# Mutating a minibinder against the ribonuclease P protein component

Target, the ribonuclease P protein component: MTKAGRLTKRSEFLAARRGRRLNGPYFFIETLVRGDDEPPRFGLTVTKKVGNAVARNRIRRRLREAIRTAAGSEMRNGVDYVIVARRDVLNVAFVTLKDELSRRFSRFDPAKSGPSKNQRQDASASEV

Starting minibinder: DELEELAEGIKESFTWLKEDYGREMAIRVARESLEDAKQYPDYYGEHPEAAAVYIQAEEDILRQ

The predicted pose of the binder on its target:
Amino acid sequence: MTKAGRLTKRSEFLAARRGRRLNGPYFFIETLVRGDDEPPRFGLTVTKKVGNAVARNRIRRRLREAIRTAAGSEMRNGVDYVIVARRDVLNVAFVTLKDELSRRFSRFDPAKSGPSKNQRQDASASEV
Amino acid sequence: DELEELAEGIKESFTWLKEDYGREMAIRVARESLEDAKQYPDYYGEHPEAAAVYIQAEEDILRQ
Repeated sequence: MTKAGRLTKRSEFLAARRGRRLNGPYFFIETLVRGDDEPPRFGLTVTKKVGNAVARNRIRRRLREAIRTAAGSEMRNGVDYVIVARRDVLNVAFVTLKDELSRRFSRFDPAKSGPSKNQRQDASASEV
Repeated sequence: DELEELAEGIKESFTWLKEDYGREMAIRVARESLEDAKQYPDYYGEHPEAAAVYIQAEEDILRQ
């Protein structure tokens, strides 16, 4: 089973922010269809509106663990996902968190979205 | 285009929420999403046109 990668650049997070959004009661997920067949990647956005630093770090750990242990198998190749926490995520049971992530990922159909304008394009990188 | 796709995703997500949680929950999520977008404009500060489209889509849903 292919393991999801992580988004590490601000530009990757910003690109997903304009894409299709999958709303849920505990978080929403911003998506970007890259147009390639590489493994999925994800990022986490947990802002101060959700809680203090301790709470935010706990939320990040729980989201990563839920993806690693369960929901990641529903993520699609060629898609970047940014999970944005809502305030209600603080009090959700871990099993519910896993199930809700899986449900949102499984509902997403990248064929409906089509590739964004981020079509594979730059041949200059392949000249090296 | 990307902004049209954003609006359609919000409407489709509302349908999924109704199926998964019922209409009352779907309306609550839409209302909370709208209020969050208005209360935390810094999140959209680099993409104000996306924020405007998002807000309008949620308002359209709630008007129904």

All structures and binding effects described here are predicted by computer rather than measured in a laboratory.

1. Glu2Tyr/Asp36Glu is predicted to bind more tightly than the starting design. In the binder's first helix, Glu2 only grazes target Arg18, whereas Tyr2 hydrogen-bonds to its backbone. In the second helix, Glu36 keeps the aspartate's salt bridge to target Lys49 and adds one to Arg86, probably thanks to its longer reach. Either mutation could supply the gain, and both are carried forward.

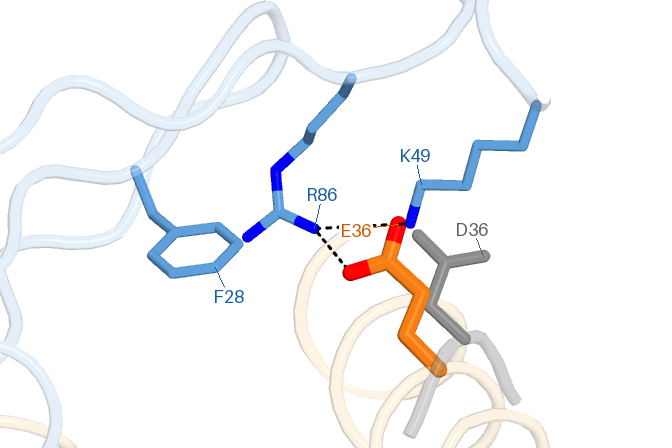
Asp36Glu, with the old side chain in gray, the new one in orange, and target Phe28, Lys49 and Arg86 in blue. These views use one predicted model apiece and draw its polar contacts as dashes; the text goes by what most predictions agree on, which may be fewer bonds.

2. Glu12Asp/Tyr44Phe is far less likely to bind than the best design so far, by the model. Before the change, Glu12 in the first helix forms salt bridges with target Arg20 and Lys112, while Tyr44 in a binder loop lies against target Arg21 and hydrogen-bonds to it. The variant cannot be placed reliably, so its contacts are unknown. A shorter acid may fall short of its partners, but that cannot be separated from the removal of the tyrosine hydroxyl.

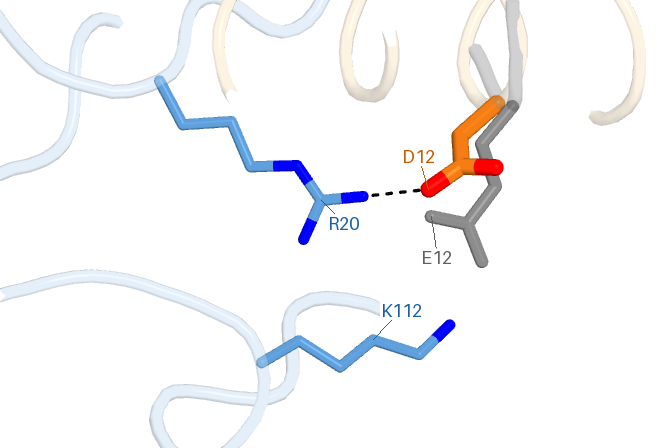
Glu12Asp beside target Arg20 and Lys112.

3. Glu12Pro/Glu32Asp is expected to hurt greatly, and no dependable bound structure emerges. Proline removes the charge that pairs with target Arg20 and Lys112, and it tends to disrupt helices. In the binder's second helix, Asp32 retains the negative charge that Glu32 holds near target Asp88. The proline is the likelier cause, though it is not tested alone.

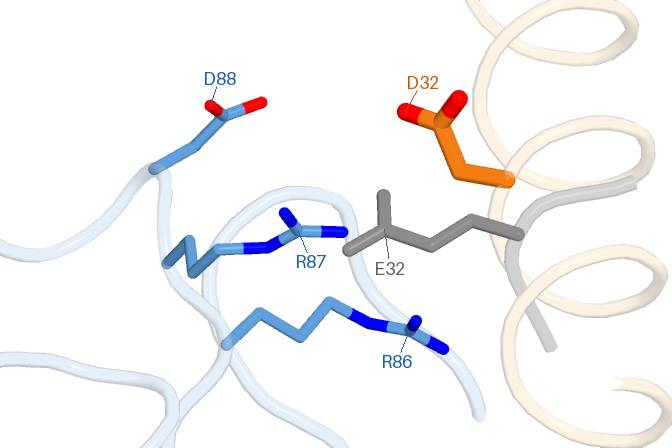
Glu32Asp with target Arg86, Arg87 and Asp88.

4. With Trp16Phe/Glu36Ser, the design is predicted to bind more weakly. Trp16, in the first helix, rests against target Arg104 and Arg107, and the smaller phenylalanine keeps only Arg107. Ser36 gives up the salt bridges to target Lys49 and Arg86, and binder Asp20 loses its bridge to target Arg103. Lost charge pairing plausibly contributes to the decline.

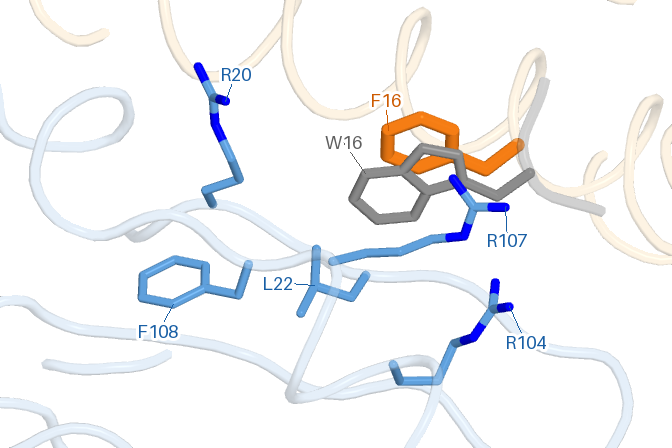
Trp16Phe among target Arg20, Leu22, Arg104, Arg107 and Phe108.

5. Tyr40Leu is predicted to bind worse. This loop tyrosine leans on target Lys49, while leucine finds no lasting partner. Although binder His47 gains a hydrogen bond to target Arg18, binder Ile10 and Tyr44 stop packing against target Arg21, and binder Tyr54 loses its bond to the target's Arg17 backbone. The ring may therefore help seat the surrounding interface.

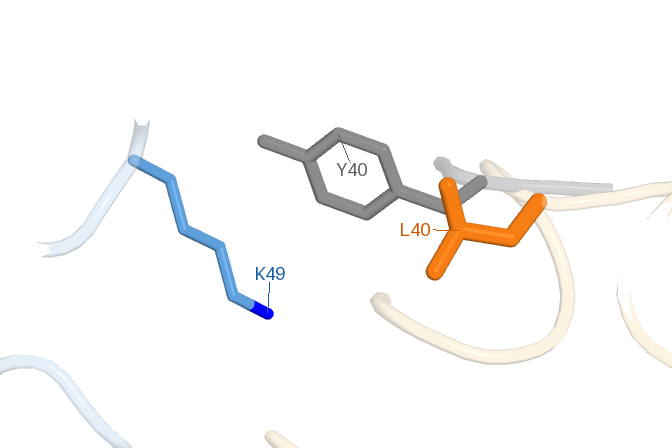
Tyr40Leu next to target Lys49.

6. Trp16His/Tyr54His is predicted to bind much more tightly, and both mutations join the best design so far. His16 stays against target Arg107 but leaves Arg104. In the third helix, His54 keeps the tyrosine's packing against target Arg21 without its hydrogen bonds to the backbone of Arg17 and Gly19. Elsewhere, binder Glu5 gains a salt bridge to target Arg20, while binder Ser33 and Tyr44 lose hydrogen bonds. These contacts do not readily explain so large a gain, and neither histidine can be credited separately.

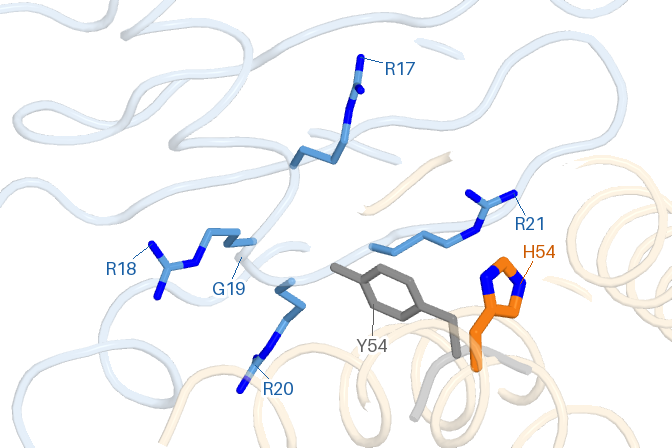
Tyr54His along the target stretch from Arg17 to Arg21.

7. By the model, Asp20Ala makes binding far less likely. Asp20, in the first helix, forms salt bridges with target Arg103, Arg104 and Arg107. Alanine offers this positive cluster no charge, and the variant has no reliable placement. As a lone mutation, it points directly to the importance of this aspartate.

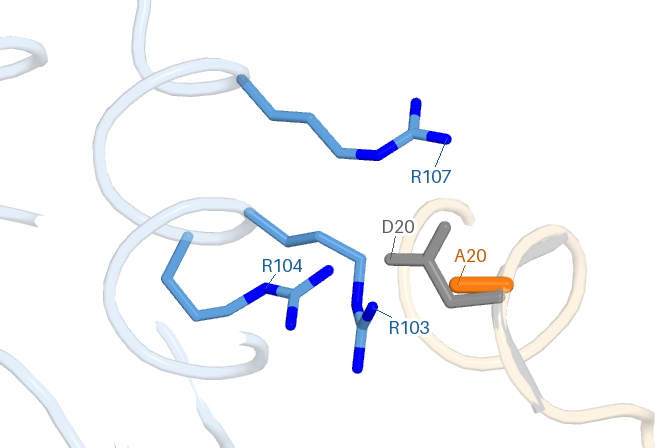
Asp20Ala, overlaid on the earlier design's pose, with target Arg103, Arg104 and Arg107.

8. Gly9Met/Leu17Gln, both in the first helix, is predicted to bind much worse. Met9 settles against target Arg20, which glycine hardly reaches. Gln17 trades leucine's packing against target Gly24 for a hydrogen bond to the Asn23 backbone, and binder Glu5 loses its contacts with target Arg20 and Ser113. Methionine may crowd a close approach, or the new bond may not repay the cost of taking a polar amide out of water.

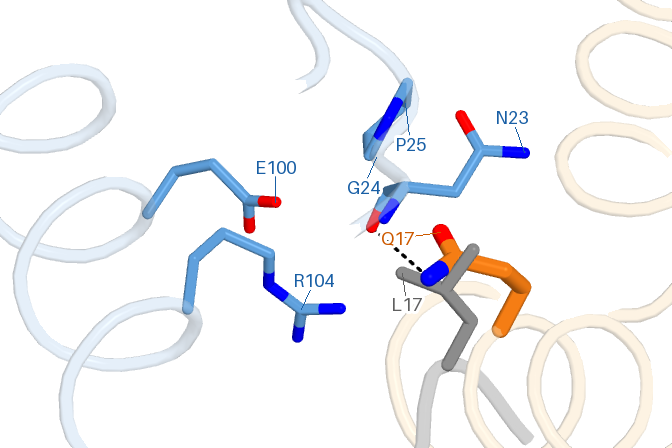
Leu17Gln near target Asn23, Gly24, Pro25, Glu100 and Arg104.

9. Much weaker binding is predicted for Tyr2Ser/Asp20Glu, which yields no trustworthy complex. Serine removes the ring that lies against target Arg18. Glutamate preserves the charge facing target Arg103, Arg104 and Arg107, but its extra length may misplace that charge. Either mutation could be responsible.

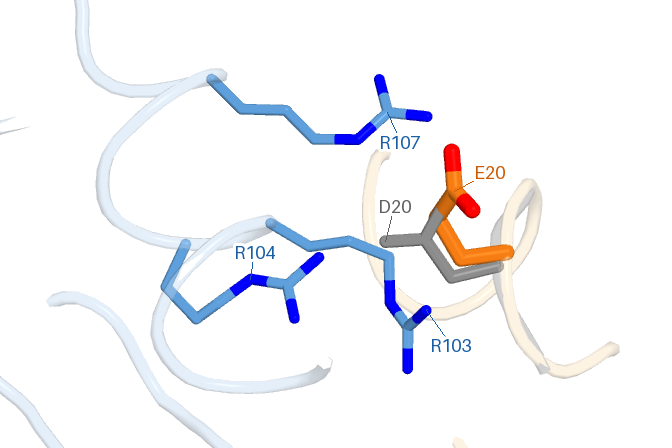
Asp20Glu, superimposed on the earlier design's pose, facing target Arg103, Arg104 and Arg107.

10. His16Glu is expected to hurt severely. Histidine rests against target Arg107, and although an acid could in principle pair with that arginine, the model finds no convincing bound arrangement. Tryptophan, phenylalanine and histidine all make this contact, which suggests that a flat ring suits the site better than another negative charge.

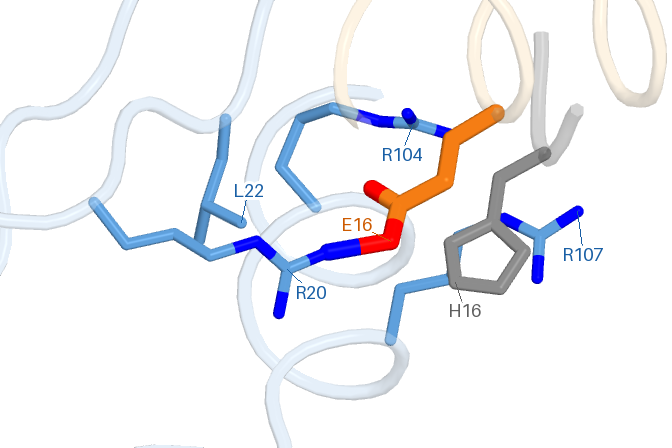
His16Glu with target Arg20, Leu22, Arg104 and Arg107.

11. Thr15Asp/Glu58Tyr leaves predicted binding about the same and is not kept. Position 15, in the first helix, has no consistent target contact with either side chain. In the third helix, Tyr58 hydrogen-bonds to target Asn23, as glutamate does. Hydrogen bonds gained by binder Tyr2, Ser33 and Tyr44 may offset the contacts lost by binder Glu5.

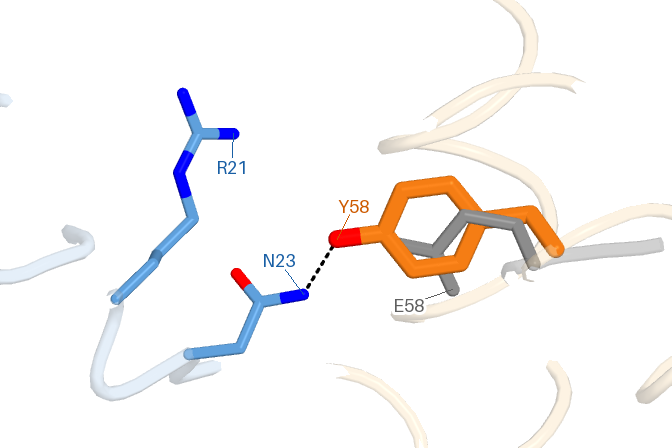
Glu58Tyr beside target Arg21 and Asn23.

12. Tyr44Trp is predicted to bind better and becomes the best design so far. Tryptophan preserves this loop position's packing against target Arg17 and adds a hydrogen bond to that residue's backbone. Its broad ring and NH donor plausibly let it do both at once. Binder Ser33 also regains its bond to target Arg86, binder Tyr2 swaps packing against target Arg18 for a backbone hydrogen bond, and binder Glu5 lets go of target Arg20.

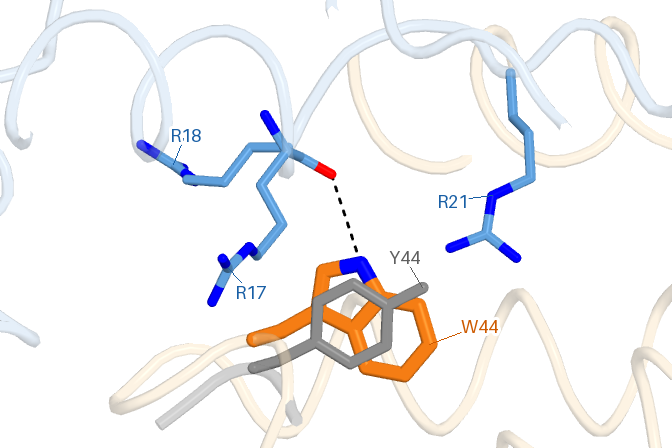
Tyr44Trp with target Arg17, Arg18 and Arg21.

13. The model makes Leu17Asn/His47Tyr much less likely to bind. Leu17, now packed against target Asn23, gives way to an asparagine that hydrogen-bonds to the Asn23 backbone and to target Arg104. In the loop, Tyr47 reproduces histidine's packing and hydrogen bond with target Arg18. Binder Glu19 loses its salt bridge to target Arg107, and binder Val29 leaves target Asn23. Since position 47 keeps its contacts, suspicion falls on the polar replacement for leucine.

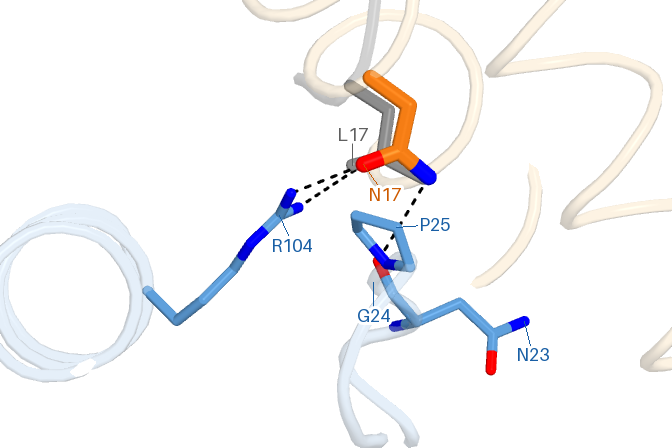
Leu17Asn among target Asn23, Gly24, Pro25 and Arg104.

14. Leu17Ala/Glu36Lys is predicted to bind far more weakly, and its position on the target is uncertain. Alanine removes most of the nonpolar side chain that meets target Asn23. Lysine puts a positive charge where Glu36 pairs with target Arg86, probably turning attraction into repulsion. Both changes may contribute.

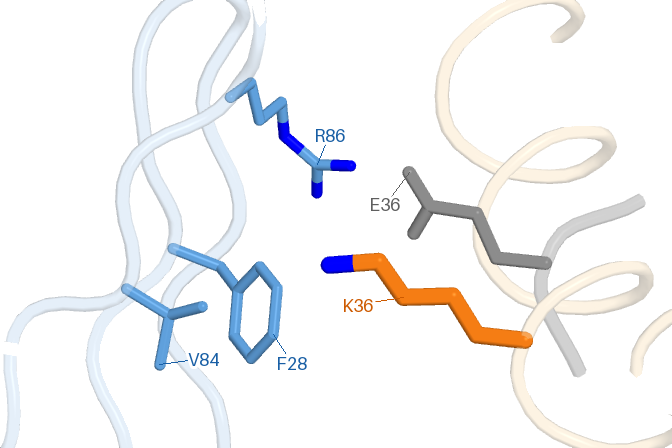
Glu36Lys near target Phe28, Val84 and Arg86.

15. Glu36His/His47Asp is expected to hurt a great deal. His36 loses the salt bridge to target Arg86 and merely brushes Phe28. Asp47 scarcely reaches target Arg18, giving up histidine's packing and hydrogen bond despite its complementary charge. Binder Tyr2 also loses its bond to that arginine's backbone. A new salt bridge from binder Arg28 to target Asp88 apparently cannot compensate.

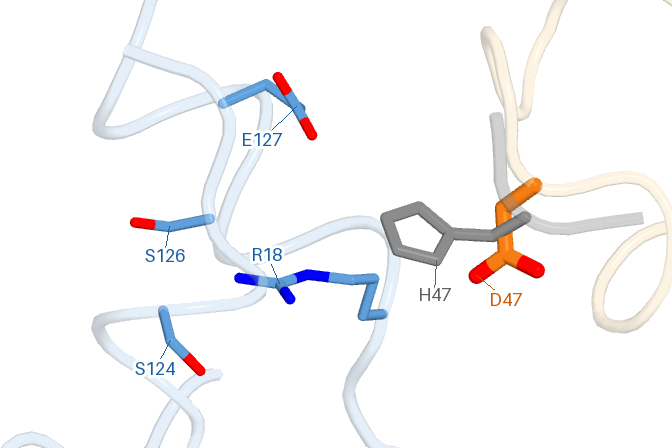
His47Asp with target Arg18, Ser124, Ser126 and Glu127.

16. Leu17Arg/Glu36His is predicted to bind far worse, with no credible complex to inspect. Arginine replaces the leucine against target Asn23, bringing bulk and positive charge near target Arg104. Histidine again removes the acid that pairs with target Arg86. Either could account for the loss.

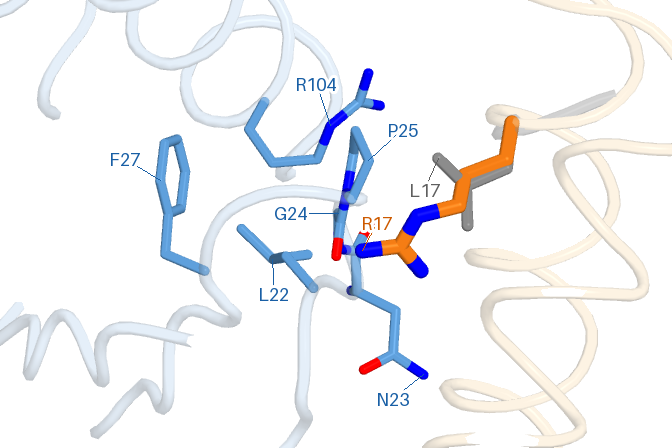
Leu17Arg, placed on the earlier design's pose, with target Leu22, Asn23, Gly24, Pro25, Phe27 and Arg104.

The best design overall is variant 12, which carries Glu2Tyr/Trp16His/Asp36Glu/Tyr44Trp/Tyr54His. It is predicted to bind much more tightly than the starting design, and its interface is modelled with confidence.

Final sequence: DYLEELAEGIKESFTHLKEDYGREMAIRVARESLEEAKQYPDYWGEHPEAAAVHIQAEEDILRQ

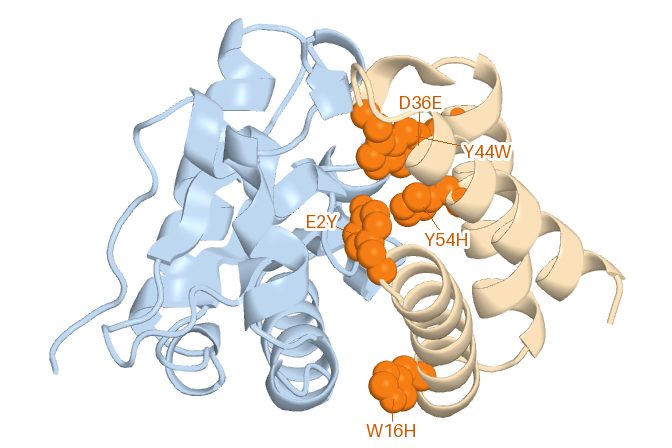
The whole final complex, with the target in pale blue, the binder in pale orange, and side chains that differ from the start as orange spheres.

Against this arginine-rich surface, the predictions favor well-placed acids. The clearest case is binder Asp20, facing target Arg103, Arg104 and Arg107. Paired mutations also support Glu12, which reaches target Arg20 and Lys112, and Glu36, which reaches target Arg86.

At other arginines, the predictions favor rings that can also form hydrogen bonds. Single mutations support binder His16 against target Arg107 and binder Trp44 against target Arg17. Binder Tyr2 and His47 at target Arg18, and binder His54 at target Arg21, fit the pattern, though they are only tested in pairs. Binder Tyr40 is preferred to leucine, even though it is not among the final contacts. Beside target Asn23 and Gly24, the favored choice is the binder's nonpolar Leu17: every variant that replaces it is predicted to bind far worse, although each carries a second mutation.

The predictions argue against shortening, neutralizing or reversing the key acids, putting proline in the first helix, or exchanging Leu17 for a small or polar residue. They also disfavor replacing a ring with an acid simply because an arginine is nearby.